Student: How can an antibody grip a small protein surface where greasy side chains and cysteines lie among positively charged arginines?

Tutor: It has to cover the nonpolar patches while accommodating charges and backbone groups that prefer water. Our target is a 4Fe-4S ferredoxin-type domain-containing protein from the Terrabacteria group. All structures and binding effects here are computed estimates, which only experiments could confirm.

Student: The target sequence is: MAEPENNAKYDIEVNRKFCKNCRICIQFCPTGVYTEDDLGGPIIKFPEKCNNCRLCVIRCPEFAIKVEPKK

The starting antibody Fv is: VH: EVQLVESGGGLVQPGGSLRLSCAASGFTSDEDLMHWVRQAPGKGLEWVGLILLLTGVTIYDPKFQDRATISADNSKNTAYLQMNSLRAEDTAVYYCAREGLDRQFYWGQGTLVTVSS VL: DIQMTQSPSSLSASVGDRVTITCRASRDIFKFLNWYQQKPGKAPKVLIYYADRLQEGVPSRFSGSGSGTDYTLTISSLQPEDFATYYCLQDYSSHFTFGQGTKVEIK

Folding the sequences together gives this model.
Amino acid sequence: MAEPENNAKYDIEVNRKFCKNCRICIQFCPTGVYTEDDLGGPIIKFPEKCNNCRLCVIRCPEFAIKVEPKK
Amino acid sequence: EVQLVESGGGLVQPGGSLRLSCAASGFTSDEDLMHWVRQAPGKGLEWVGLILLLTGVTIYDPKFQDRATISADNSKNTAYLQMNSLRAEDTAVYYCAREGLDRQFYWGQGTLVTVSS
Amino acid sequence: DIQMTQSPSSLSASVGDRVTITCRASRDIFKFLNWYQQKPGKAPKVLIYYADRLQEGVPSRFSGSGSGTDYTLTISSLQPEDFATYYCLQDYSSHFTFGQGTKVEIK
């Protein structure tokens, strides 16, 4: 069964092979899901804040982000 | 063939409101962004805001934040711009533009709003 | 806000000329820059997105380049139908901003 104790409703996956660390997902997330690592890449810090608005998915020039409802 | 058609322009008095429509046809994805952009006569382009059609999430330029509302009715394939407290400076051609997942842009023809007493 | 400074404001050129137009952002925009063409009385038309990717249906004489704060639109051989006003747009920040435009006129 589910192991995380947070209230996250969505699974967020970043394909690090595609990600170019452009910061766009961090810039555009309206609820503050991401923080920035040392290279400018996203850290999924607050996944419980995600409301699946799709902005990070559609804005990513490399299509590196996938957001799906939790099972 | 894709098409965007704006409507609802015309003459408005200062202090009044506008409600513009942007009817879309031929598009196959609802993960598109719909932008509103305006252009005062003889001036450059000015971005007003956007809506993500699938979720209804909106983003505005701060100068319009307190008096503009962008919305969409996906059952009618139509996005809307409502602006209140109009001033003469709001006289412009208002465009909608649709941005797809591949970042391709499609623009409507524009609708003129004239704010004059 | 990210300010976009476009230069020149206008230029005159002959058919066949190589034309370059520049945009400078007030900070790094990580190639999130688009180029638009607008003819009088018409809606804008996208030419280039993500700094250097050509929109489908746009002639290959148009190209974009740049990174960081400095971006360039190039028309390799100007055609009669290219006389228009050109705008850049940064779409990196949540508050998108256009450059002020560059009018390209026939000499």

How do they meet?

Tutor: Numbering runs sequentially along each chain; binder residues carry VH or VL, and the rest are the target's. VH covers target Cys53, Arg54, Leu55 and Ile58, while VL covers Cys22, Arg23, Ile24, Gln27 and Pro61. Both reach Phe28 and Arg59. This design is our first template, the best so far, against which a mutant is judged.

Student: What does VL F32W do in CDR-L1?

Tutor: It is expected to make little difference, so the template stays. Like phenylalanine, tryptophan rests against target Cys22, Ile24 and Pro61. It adds a hydrogen bond to the Cys22 backbone, but VL Tyr92 loses Ile24, and such shifts may cancel out.

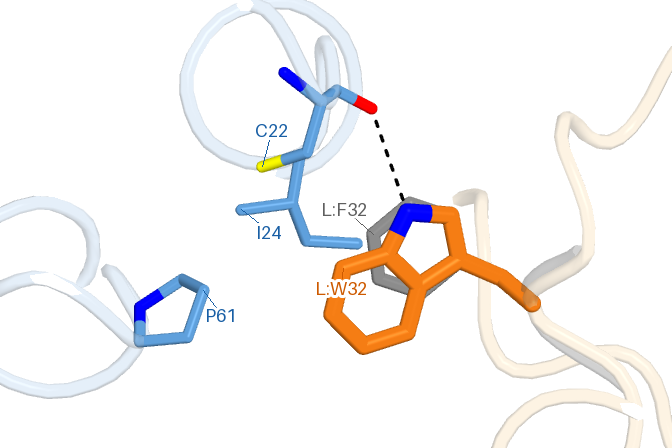
VL F32W by target Cys22, Ile24 and Pro61, overlaid on the new pose, with the old side chain gray, the new orange and the target blue. The close-ups each come from a single predicted structure, whose polar contacts are dashed; the description keeps to bonds found in a majority of the models.

Student: And VH L33M, L54Y and R103Y, one in each heavy-chain CDR?

Tutor: Together they are expected to hurt badly. In the template, VH Leu33 touches target Ile58, VH Leu54 grazes Arg54, and VH Arg103 hydrogen-bonds to the Arg59 backbone. The mutant has no reliable pose, so the cause stays unclear.

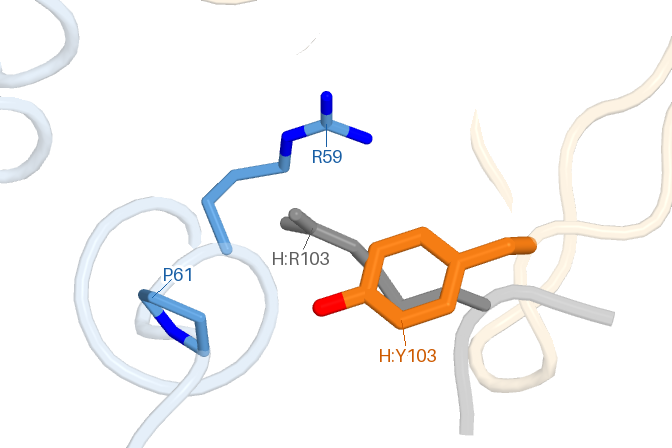
VH R103Y with target Arg59 and Pro61.

Student: What about VL F30L, F32V and Y50M?

Tutor: This set is expected to hurt. It removes aromatic rings from CDR-L1 and CDR-L2 that cover target Cys22, Arg23, Ile24 and Pro61. Lost coverage is a plausible reason, but the mutant cannot be placed with confidence.

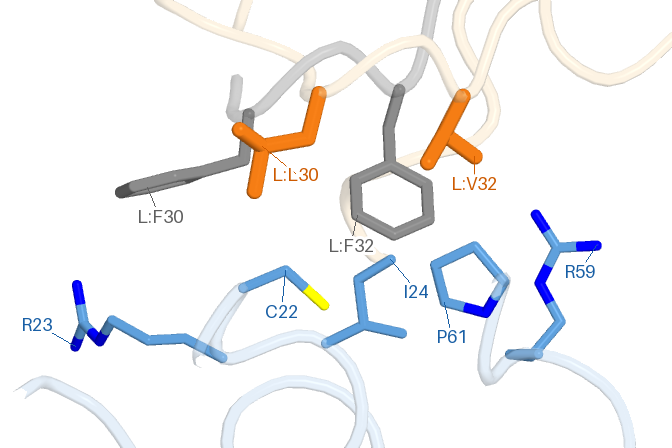
VL F32V and F30L with target Cys22, Arg23, Ile24, Arg59 and Pro61.

Student: Suppose CDR-L3 takes VL D91L.

Tutor: Predicted binding stays about level, and the template stands. Aspartate makes a salt bridge and a backbone hydrogen bond with target Arg59; leucine loses both and only brushes Ile24 and Phe28. The bridge may barely repay the cost of stripping water from its charges.

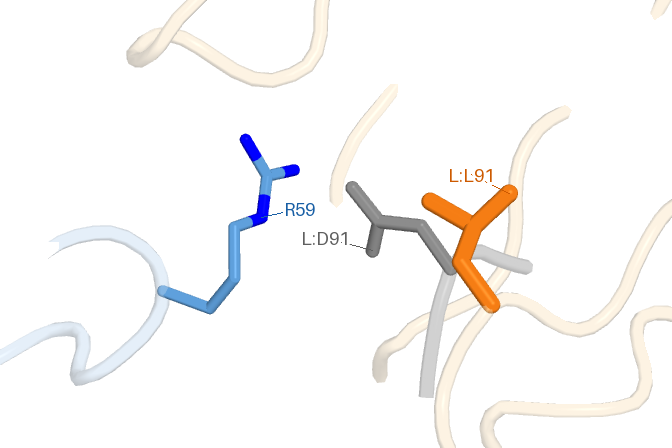
VL D91L with target Arg59.

Student: How do VH L52D and R103E fare with VL Y50F?

Tutor: They are expected to hurt severely, and no dependable pose emerges. VH Leu52 in CDR-H2 normally lies against target Arg54, Leu55 and Ile58, a largely greasy spot where aspartate may be unwelcome. The charge reversal near Arg59 or the lost hydroxyl near Pro61 could also matter.

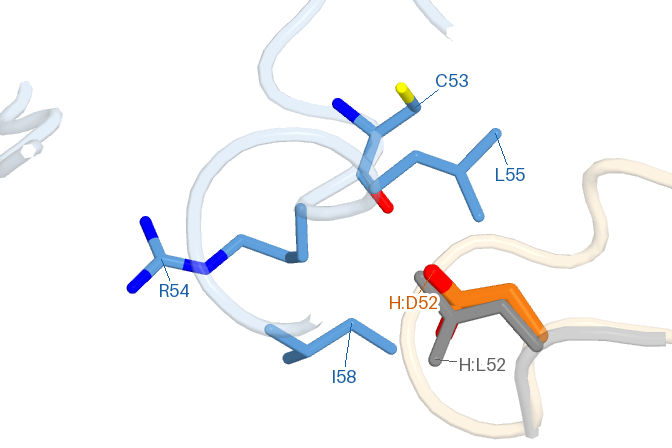
VH L52D, overlaid on the template's pose, with target Cys53, Arg54, Leu55 and Ile58.

Student: And VH L101D alone, in CDR-H3?

Tutor: It is expected neither to help nor to hurt, and is not kept. Leucine touches target Ile58, whereas aspartate finds no steady partner, and VL Arg53 gains a hydrogen bond to the Pro61 backbone. That leucine contact seems dispensable.

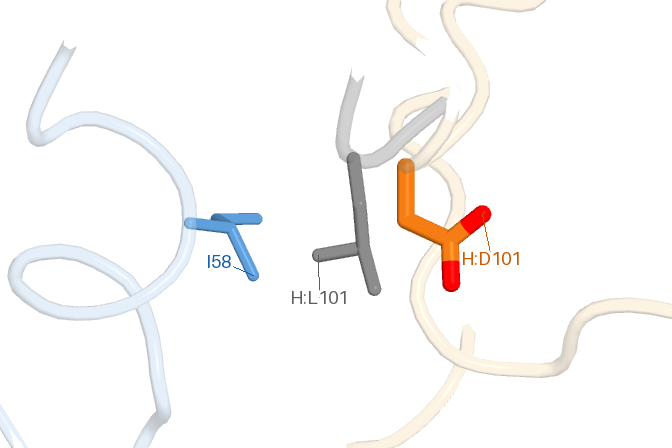
VH L101D with target Ile58.

Student: What happens with VL S94M in CDR-L3?

Tutor: It is expected to help, and the mutant becomes the template. Serine hardly reaches target Phe28, but the longer, nonpolar methionine settles against the ring. That probably outweighs VH Ile59 leaving Phe28 and VL Tyr92 leaving Ile24.

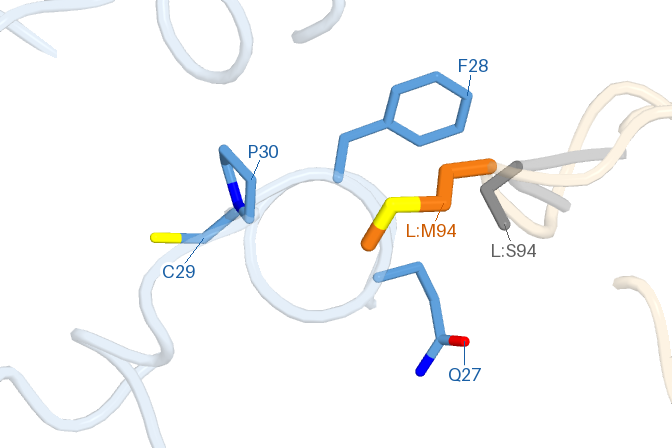
VL S94M with target Gln27, Phe28, Cys29 and Pro30.

Student: On that template, what does VL D91I do?

Tutor: No real change is expected, so aspartate stays. Isoleucine gives up the salt bridge and hydrogen bond and merely skims target Arg59, again suggesting that this position needs no charge.

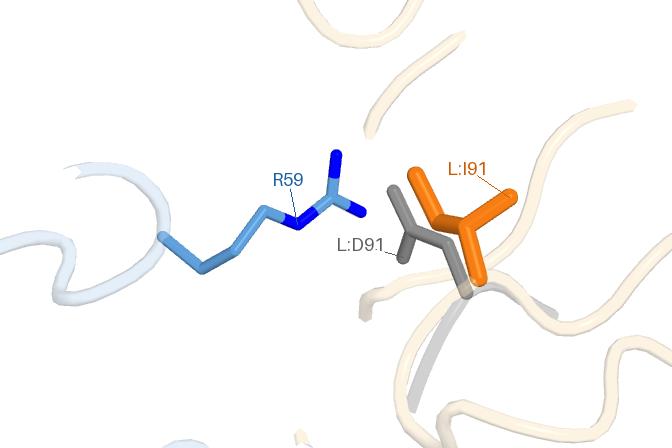
VL D91I with target Arg59.

Student: What about VH L54I and R103S with VL F32Y?

Tutor: The combination is expected to hurt greatly. It reshapes a contact with target Arg54, removes a positive charge near Arg59, and adds a hydroxyl to the ring over Cys22, Ile24 and Pro61. These sound mild, and without a trustworthy pose the loss goes unexplained.

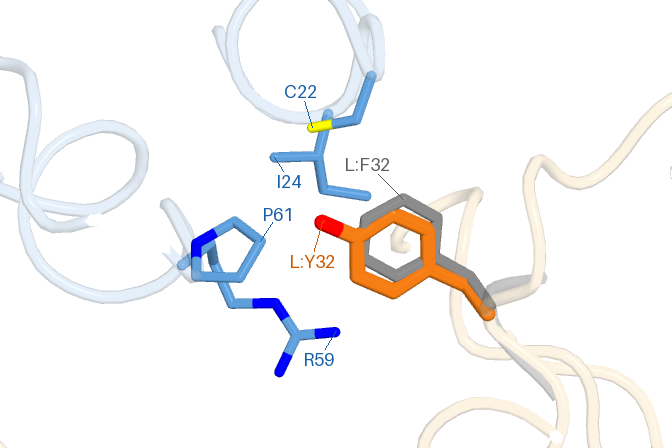
VL F32Y, overlaid on the template's pose, with target Cys22, Ile24, Arg59 and Pro61.

Student: And VH L54D and V57F with VL Y92Q?

Tutor: These are expected to hurt a great deal, despite attractive contacts. VH Asp54 trades packing on target Arg54 for a salt bridge, VH Phe57 adds Pro30 to Cys53 and Leu55, and VL Gln92 hydrogen-bonds to the Cys22 backbone. However, VL position 92 leaves Arg23 and VH Leu52 leaves Leu55. New polar bonds may not replace that packing.

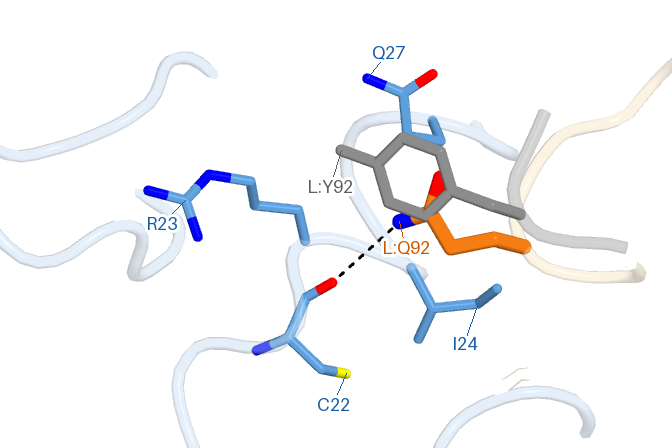
VL Y92Q with target Cys22, Arg23, Ile24 and Gln27.

Student: How about VH T28I with VL D91I and Y92W?

Tutor: This mutant is expected to help, and all three mutations enter the template. VL Trp92 keeps tyrosine's contacts with target Arg23 and Gln27, adds Ile24, and hydrogen-bonds to the Cys22 backbone. VL Ile91 retains the backbone hydrogen bond to Arg59 without the salt bridge, and VH position 28, in CDR-H1, has no steady contact before or after. The broad indole is a plausible contributor, but no mutant isolates it.

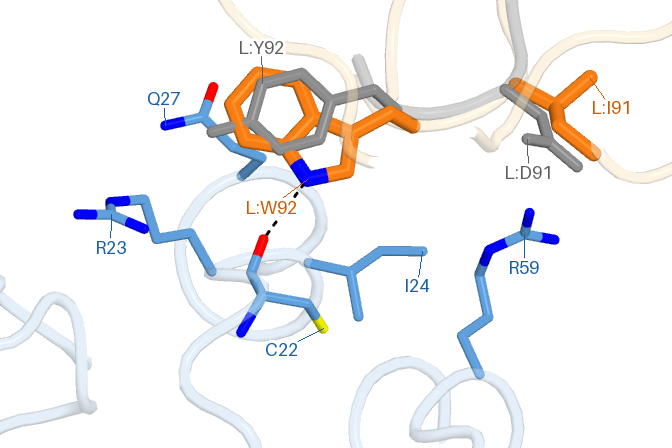
VL Y92W and D91I with target Cys22, Arg23, Ile24, Gln27 and Arg59.

Student: What does VL F30V do in CDR-L1?

Tutor: It is expected to help, so valine is carried forward. Phenylalanine touches target Cys22 and Arg23, valine only Cys22. The contacts don't explain the gain, though a smaller side chain might ease crowding near VL Trp92.

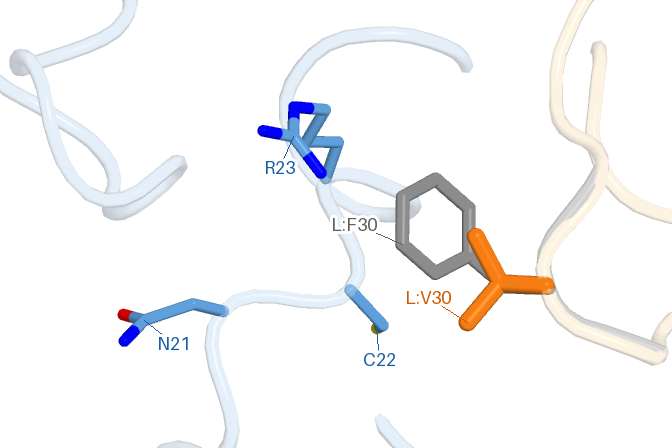
VL F30V with target Asn21, Cys22 and Arg23.

Student: And VH L52Y and R103L with VL M94L?

Tutor: They are expected to hurt sharply. VH Tyr52 still touches target Arg54, Leu55 and Ile58, but neighboring VH Leu54 and Val57 lose Arg54 and Leu55 respectively, perhaps displaced by its bulk. VH Leu103 scarcely reaches Arg59, where arginine packed, and VL Leu94 keeps Phe28 but loses methionine's contact with Pro30. Any of these could contribute.

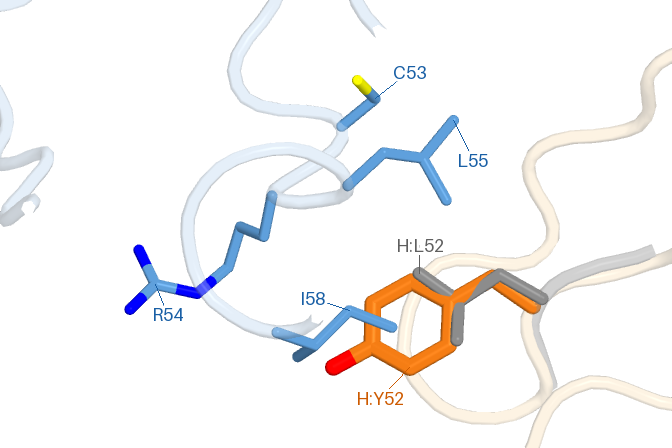
VH L52Y with target Cys53, Arg54, Leu55 and Ile58.

Student: What of VH L52K with VL R27E and F32L?

Tutor: They are expected to hurt heavily, and the pose is uncertain. Lysine would bring positive charge to leucine's greasy spot beside target Arg54, and VL position 32 loses its ring over Ile24 and Pro61. VL Arg27 only grazes Gln27 beforehand. Their effects cannot be separated.

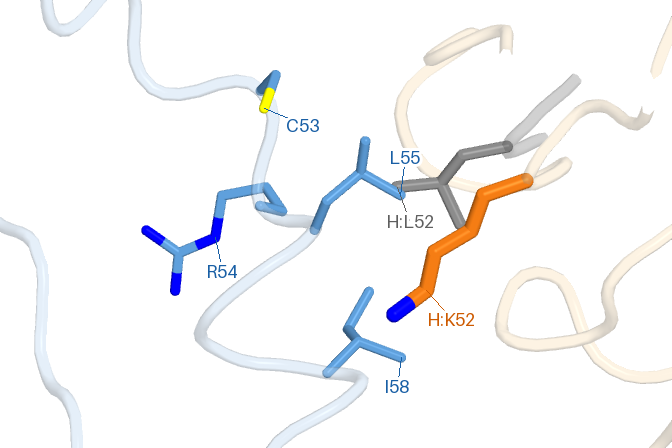
VH L52K, overlaid on the template's pose, with target Cys53, Arg54, Leu55 and Ile58.

Student: Suppose we make VL I91V.

Tutor: That is expected to hurt. The backbone hydrogen bond to target Arg59 disappears, valine only brushes Phe28 and Arg59, and VL Phe32 loses Pro61. Earlier mutants lose that bond without penalty, so valine may instead be too short to support the surrounding packing.

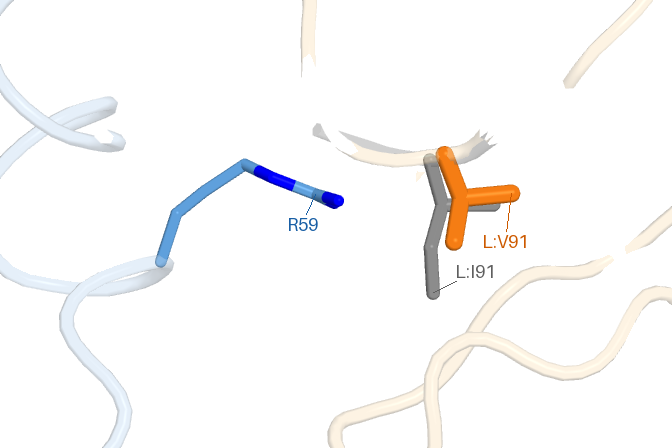
VL I91V with target Arg59.

Student: And VH T55I and I59L with VL S93A?

Tutor: This mutant is expected to hurt markedly, with no convincing pose. VH Thr55 in CDR-H2 hydrogen-bonds to the target's Cys53 backbone, and isoleucine lacks its hydroxyl. That is one possible cause, since VH Ile59 touches Leu55 and VL Ser93 lightly meets Gln27 and Phe28.

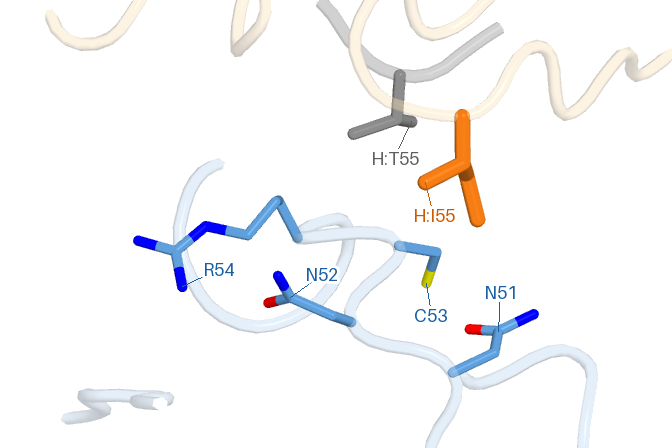
VH T55I with target Asn51, Asn52, Cys53 and Arg54.

Student: Which design comes out best?

Tutor: The template carrying VH T28I and VL F30V, D91I, Y92W and S94M. It is predicted to bind far better than the start, with a confidently modelled interface.

Its sequence is: VH: EVQLVESGGGLVQPGGSLRLSCAASGFISDEDLMHWVRQAPGKGLEWVGLILLLTGVTIYDPKFQDRATISADNSKNTAYLQMNSLRAEDTAVYYCAREGLDRQFYWGQGTLVTVSS VL: DIQMTQSPSSLSASVGDRVTITCRASRDIVKFLNWYQQKPGKAPKVLIYYADRLQEGVPSRFSGSGSGTDYTLTISSLQPEDFATYYCLQIWSMHFTFGQGTKVEIK

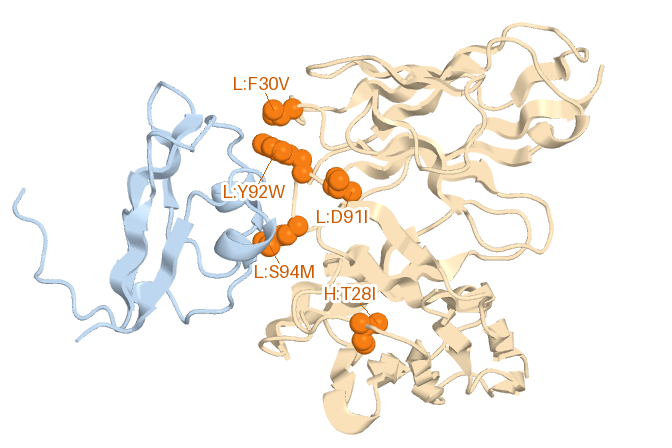
The whole final complex, with the target pale blue, the binder pale orange and side chains differing from the start as orange spheres.

Student: So what does this target want from a binder?

Tutor: The predictions favor fitted nonpolar packing with hydrogen bonds to the target's backbone. In VL, that means methionine at 94 on target Phe28 and Pro30, tryptophan at 92 across Cys22, Arg23, Ile24 and Gln27, an aromatic at 32 over Ile24 and Pro61, compact valine at 30, and isoleucine rather than valine at 91. In VH, the best design keeps Leu52, Leu54, Val57 and Ile59 on the patch from Cys53 to Ile58, Thr55 bonded to Cys53, and Glu99 paired with Arg59.

They argue against charge or extra bulk at VH 52 and against replacing VH Arg103, although those changes appear only in combinations. Avoid assuming that every target arginine needs an acid, since extra salt bridges do not reliably improve predicted binding.